# Designing a minibinder against chorismate mutase

The target is chorismate mutase from Euryarchaeota.

Target sequence: MRSLEEIRKEIEEIDREIVELIAKRTHLAREIVEAKRREGVRIEVEDEEQKRKVIGRAIKMANEKNLDPSRIKEIFEILTRMNWEQQKMLLGEVNSF

Starting minibinder: MSKTKKVLIKLLEMIENGAPSSEYLNYGQNNEVDEDDEDIVYYLLALAASGDEGEYDQAVSELKEFIAAAP

Here is the predicted structure of the unmutated complex.
């Protein structure tokens, strides 16, 4: 049986992994902007249909993992917003030139 | 009637009859819709399950439109 201190240390490591993955996910915004340019997709408009699909996939996985779908929806709404905000920032960088 | 349309009709019935969200989410997993529609359907199920009246109304409205458009 593990002590409370040992469990909390594992949680800290898990939290580090979560932040690392969030950063990786958010930093893909540059590749998304470049792909949108190559494919002629509108860069300056958030793709609401794609956002709903991303969240829907997360909800399906949450249900499979016995996680609360409403909490997972909230998490992925934040994650998709973070990525979109990074895309907007990159667009501002390009437009400055 | 398409398999997707039959599943959507049942999901809407479960939602409007007040089934717990675990029941209609599991129904969706055990009775898959067309691959192209699956992600959007799960998004709507989560709206219905959120506890927010506006999101519930939105989910019901969009599910009805989805059903009407299905073959």
């Amino acid at each position: 049986m593990r002590s409370l201190e040992e469990i909390r240390k594992e949680i800290e490591e898990i939290d580090r992994e979560i932040v690392e993955l969030i950063a990786k996910r958010t930093h893909l915004a540059r590749e998304i902007v470049e792909a949108k340019r190559r494919e002629g997709v509108r860069i300056e408009v958030e793709d609401e249909e794609q956002k709903r699909k991303v969240i829907g996939r997360a909800i399906k996985m949450a249900n499979e993992k016995n996680l609360d779908p409403s909490r997972i929806k909230e998490i992925f709404e934040i994650l998709t917003r973070m990525n979109w905000e990074q895309q907007k920032m990159l667009l501002g960088e390009v437009n400055s030139f | 009637m398409s398999k997707t349309k039959k599943v959507l009709i049942k999901l809407l019935e479960m939602i409007e009859n007040g089934a717990p969200s675990s029941e209609y989410l599991n129904y969706g997993q055990n009775n898959e819709v067309d691959e192209d529609d699956e992600d959007i359907v799960y998004y709507l199920l989560a709206l219905a399950a959120s506890g927010d009246e506006g999101e519930y109304d939105q989910a019901v409205s969009e599910l009805k439109e989805f059903i009407a458009a299905a073959p």

All structures and outcomes described here are computed predictions, not experimental measurements.

## Round 1: Leu25Phe

Leu25, in the binder's second helix, becomes phenylalanine. The starting design has no reliable placement on the target, so the leucine has no contacts to report. Predicted binding is essentially unchanged. The variant also fails to settle, and the starting design remains the running best.

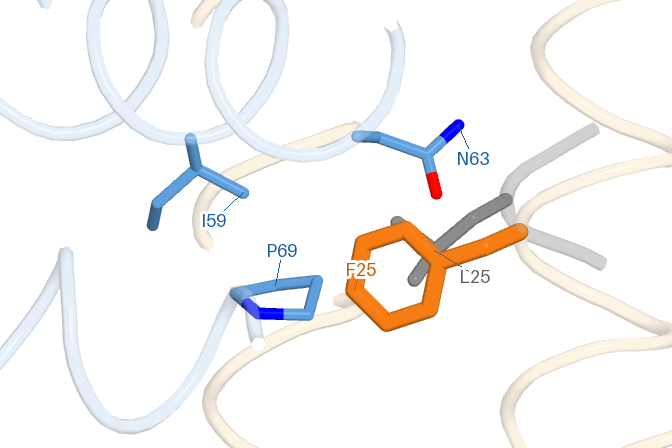
Leu25Phe, with the old side chain in gray, the new one in orange, and target residues Ile59, Asn63 and Pro69 in blue. These views use one predicted model apiece and draw its polar contacts as dashes; the text counts only contacts that most of the models share.

## Round 2: Tyr43Gln

In the binder's third helix, Tyr43, whose partners are likewise undefined, gives way to glutamine. The result is a predicted loss. The aromatic ring may be useful, but neither version docks clearly enough to show why.

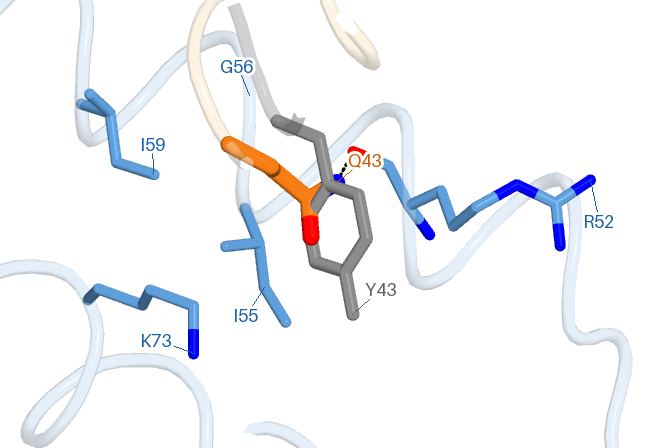
Tyr43Gln with target residues Arg52, Ile55, Gly56, Ile59 and Lys73.

## Round 3: Tyr42Lys

Lysine replaces the neighboring Tyr42, another ring without assigned contacts. Predicted binding is reduced. The placement stays uncertain, so a preference for a ring over a flexible, charged chain is only a guess.

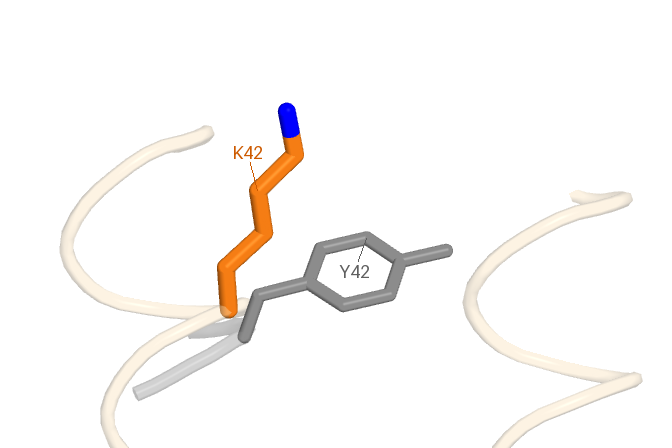
Tyr42Lys, with the old binder laid onto the new pose and no target residue near enough to draw.

## Round 4: Asp39Met+Tyr42Trp+Tyr43Thr

Three residues of helix 3, none with established partners, change together: an acid becomes hydrophobic, one ring grows and another is removed. Predicted binding stays about level, still without a dependable pose. The individual effects cannot be separated, and the starting design is retained.

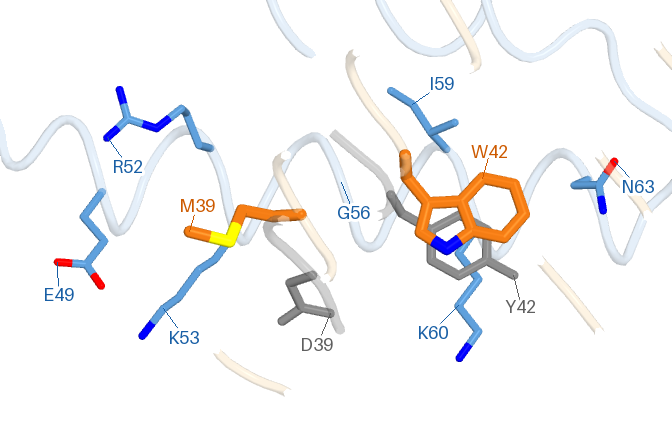
Asp39Met and Tyr42Trp with target residues including Arg52, Lys53, Gly56, Ile59, Lys60 and Asn63.

## Round 5: Gln29Phe

Gln29 in helix 2, also without defined contacts, trades its polar amide for a phenyl ring. This brings a predicted loss. There is no trustworthy interface to explain it.

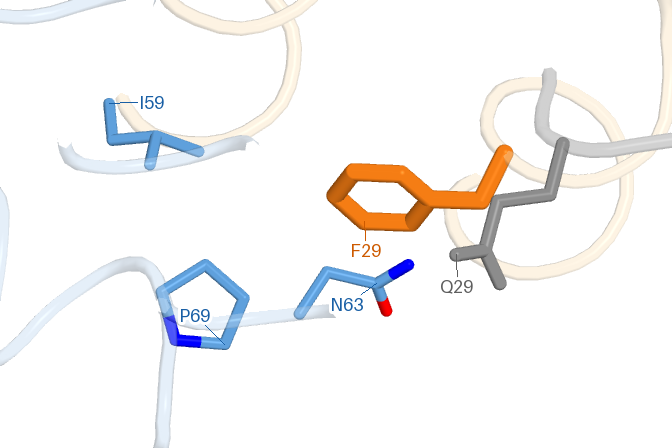
Gln29Phe, with the old binder laid onto the new pose, beside target residues Ile59, Asn63 and Pro69.

## Round 6: Tyr42Trp

Tyr42, still without known partners, becomes tryptophan on its own. Predicted binding is improved, and this variant becomes the running best.

The binder now takes a definite position, with Trp42 lying against the target's Gly56, Ile59, Lys60 and Asn63. Glycine leaves an open patch on a helix surface, which the broad indole ring probably covers well. The same substitution gave no gain in round 4, suggesting that Asp39Met, Tyr43Thr or both offset it.

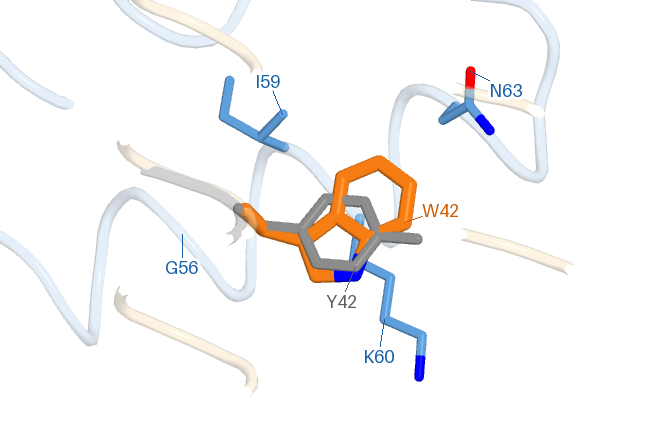
Tyr42Trp with target residues Gly56, Ile59, Lys60 and Asn63.

## Round 7: Ser22Asn

Ser22 in helix 2 makes no lasting contact with the target and is changed to asparagine. Predicted binding hardly moves. The asparagine finds no partner either, which likely explains the indifference, and serine stays.

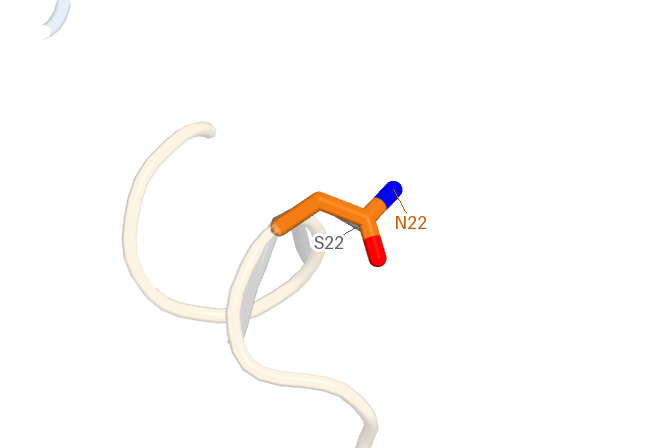
Ser22Asn, with no target residue close enough to be shown.

## Round 8: Leu25Tyr

The binder's Leu25, which rests against the target's Pro69, becomes tyrosine. A predicted gain follows, and Tyr25 joins the running best.

The partner is still Pro69, but aromatic rings often sit well against proline, so the fit may be better. Phenylalanine did not help in round 1, though that design lacked Trp42 and a settled pose, so the comparison cannot show whether the hydroxyl matters.

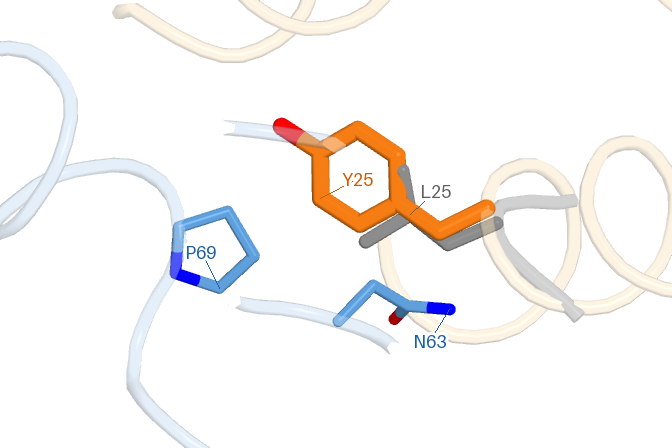
Leu25Tyr with target residues Asn63 and Pro69.

## Round 9: Gln29Arg

Arginine replaces the binder's Gln29, which lies against the target's Lys60 and Glu64 and hydrogen-bonds to Asn63 and Glu64. Predicted binding is reduced, so glutamine stays.

Arg29 bonds to the backbone of Asn63 and still touches Glu64, but it loses the hydrogen bond to Glu64 and the contact with Lys60. A nearby opposite charge does not guarantee a salt bridge, and glutamine seems to fit the spacing better.

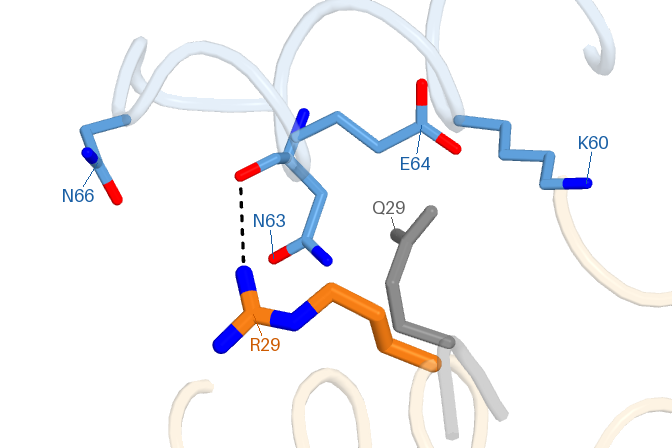
Gln29Arg with target residues Lys60, Asn63, Glu64 and Asn66.

## Round 10: Ala46Gly

Ala46, a helical turn from Trp42, sits against the target's Ile59, and glycine removes its methyl group. The predicted gain is large, and the substitution is carried forward.

Gly46 only grazes the target's Ile59 and Lys73, while the binder's Tyr25 now reaches Ile59. The methyl may have been holding the helices apart. Closer seating would apparently outweigh both glycine's usual cost to helix stability and a new proximity between like charges, the binder's Glu55 and the target's Glu77.

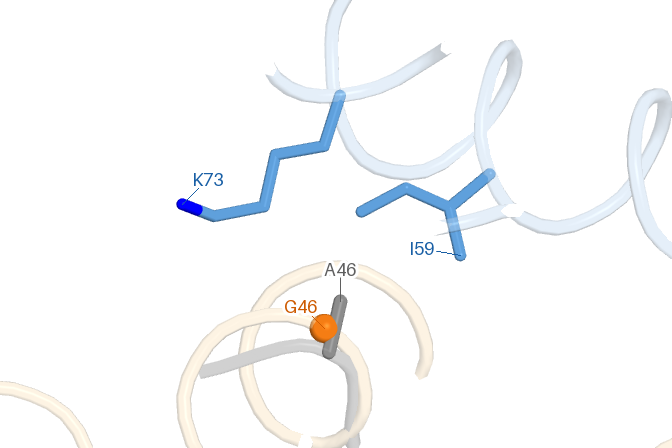
Ala46Gly with target residues Ile59 and Lys73.

## Round 11: Ile40Leu+Leu44Lys+Ser50Leu

All three substitutions fall in helix 3. Ile40 leans on the target's Arg52 and Lys53, Leu44 brushes Arg52, and Ser50 lightly meets Ser70 and Lys73. Predicted binding is sharply reduced, and the set is dropped.

The binder no longer has a reliable pose. Lys44 might repel Arg52, or either new leucine might fit poorly, but no single substitution can be blamed.

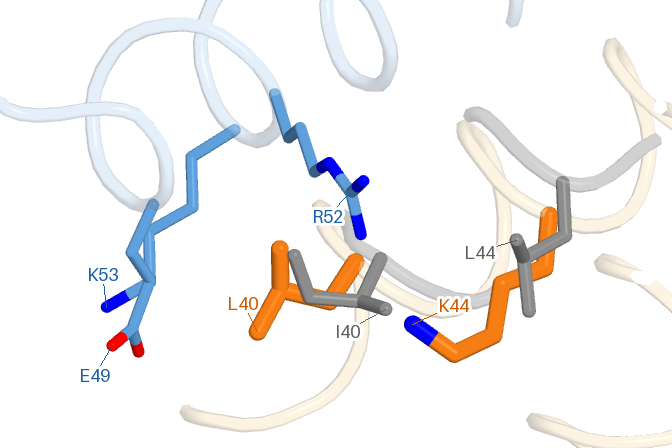
Ile40Leu and Leu44Lys with target residues Glu49, Arg52 and Lys53.

## Round 12: Asp39Tyr

The binder's Asp39 touches the target's Lys53 and Arg57, forming a salt bridge with the latter. With tyrosine in its place, predicted binding is roughly unchanged, and the running best keeps aspartate. The ring spreads across Lys53, Gly56 and Arg57, so added packing plausibly balances the lost charge pair.

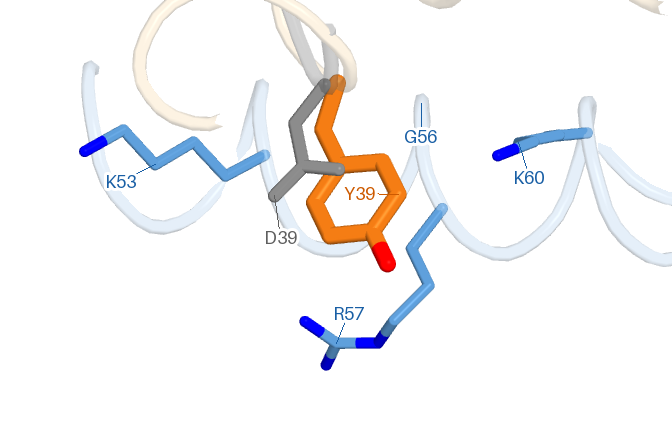
Asp39Tyr with target residues Lys53, Gly56, Arg57 and Lys60.

## Round 13: Glu32Asp+Asp39Tyr+Gln58Glu

Asp39, paired with the target's Arg57, again becomes tyrosine. Alongside it change the binder's Glu32, in a loop, and Gln58, in helix 4, neither of which holds a steady contact. Together they yield a predicted gain, and all three enter the running best.

Tyr39 covers the same residues as in round 12, Asp32 stays free of the target, and Glu58 forms a salt bridge with the target's Arg52. That bridge is a plausible contributor, since Asp39Tyr alone was neutral, but this round does not isolate it.

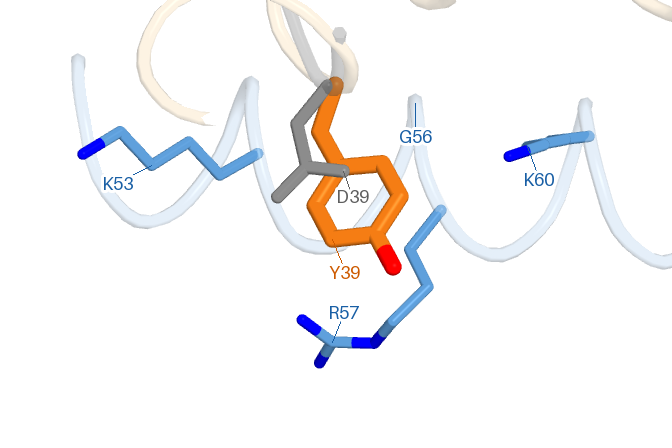
The Asp39Tyr substitution beside target residues Lys53, Gly56, Arg57 and Lys60.

## Round 14: Tyr25Val

Valine replaces the binder's Tyr25, which spans the target's Ile59, Asn63 and Pro69. The outcome is a large predicted loss.

Val25 scarcely reaches Asn63. Elsewhere on the binder, Asn26 loses its hydrogen bond to Asn63, Gln29 lets go of Glu64, and Tyr39 picks up the target's Glu49 and Arg52. This suggests that the binder shifts when a short, branched side chain replaces the ring.

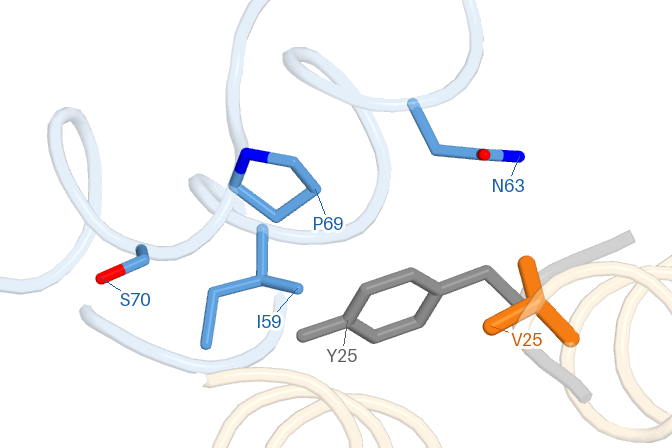
Tyr25Val with target residues Ile59, Asn63, Pro69 and Ser70.

## Round 15: Tyr25Leu

The same Tyr25, still against Ile59, Asn63 and Pro69 in the running best, reverts to leucine. Predicted binding is reduced, though less than with valine.

Leu25 makes only glancing contact with Asn63 and Pro69, and the hydrogen bond from the binder's Asn26 disappears again. Leucine probably fills part of the space that the ring occupies. Tyrosine stays.

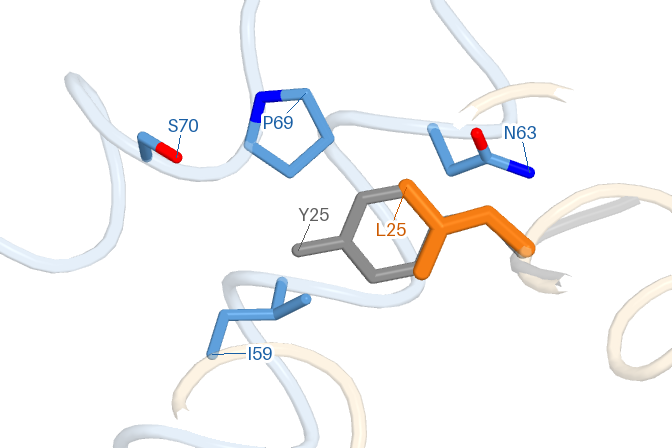
Tyr25Leu with target residues Ile59, Asn63, Pro69 and Ser70.

## Round 16: Asn26Ser+Gly28Leu+Glu58Gln

Of these binder residues, Asn26 hydrogen-bonds to the target's Asn63, Gly28 has no regular partner, and Glu58 pairs with the target's Arg52. Changing all three leaves predicted binding much the same, and none is adopted.

Ser26 and Leu28 make no stable contact, and Gln58 only skims Arg52. Both lost interactions therefore look dispensable, unless replacing glycine steadies helix 2 enough to compensate. This is a further reason not to credit round 13 to Glu58 alone.

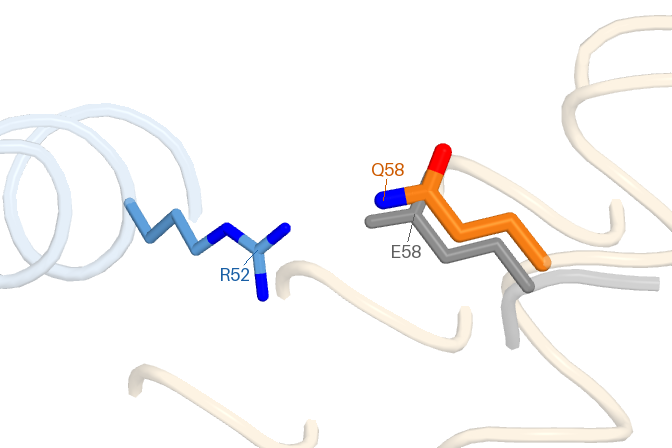
Glu58Gln with target residue Arg52.

## Round 17: Gln29Asn

The binder's Gln29, which contacts the target's Lys60 and hydrogen-bonds to Asn63 and Glu64, is shortened by one methylene group. This gives a predicted loss.

Asn29 is left at the edge of contact with those residues, and the binder's Asn26 loses its bond to Asn63. Because the amide is preserved, insufficient reach is the likely cause.

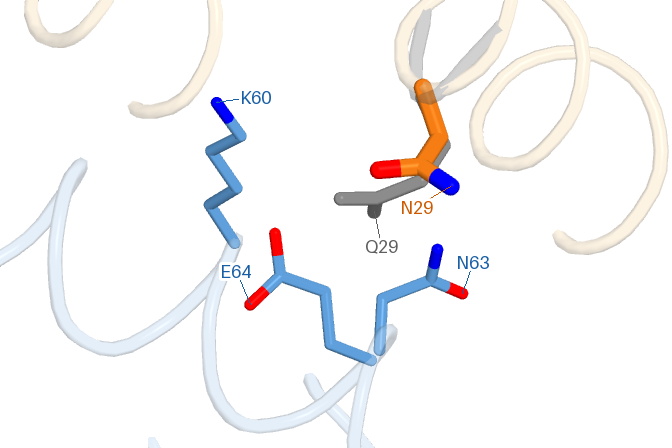
Gln29Asn with target residues Lys60, Asn63 and Glu64.

## The best design

The overall best comes from round 13 and carries Leu25Tyr+Glu32Asp+Asp39Tyr+Tyr42Trp+Ala46Gly+Gln58Glu. Its predicted binding is greatly improved over the start, and its interface is modelled with confidence.

Final sequence: MSKTKKVLIKLLEMIENGAPSSEYYNYGQNNDVDEDDEYIVWYLLGLAASGDEGEYDEAVSELKEFIAAAP

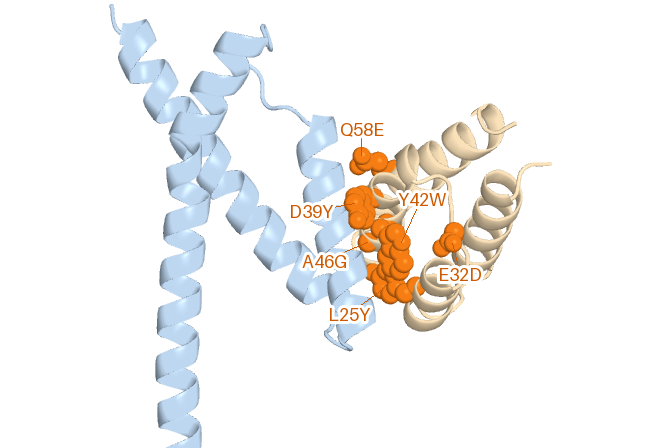
The whole final complex, with the target in pale blue, the binder in pale orange and side chains that differ from the start as orange spheres.

## What this target wants from a binder

The predictions favor broad aromatic side chains laid against the target's helices, with room to sit close. On the binder, that means tryptophan at 42 over the target's Gly56 and Ile59, tyrosine at 25 against Ile59, Asn63 and Pro69, and glycine at 46. Position 29 does best with glutamine, whose amide reaches Asn63 and Glu64.

The binder's Ile40 and Tyr43 extend the packing around the target's Arg52, while position 39 accepts aspartate or tyrosine. Acidic binder residues meet basic target residues: Glu38 with Lys60, Glu55 with Lys73, and Glu58 and Glu62 with Arg52. None of these pairs is shown to be essential.

The predictions disfavor smaller aliphatic residues at 25, arginine or asparagine at 29, and the combination Ile40Leu+Leu44Lys+Ser50Leu. Phenylalanine at 29, lysine at 42 and glutamine at 43 also bring predicted losses, though they are tested only in designs without a settled pose.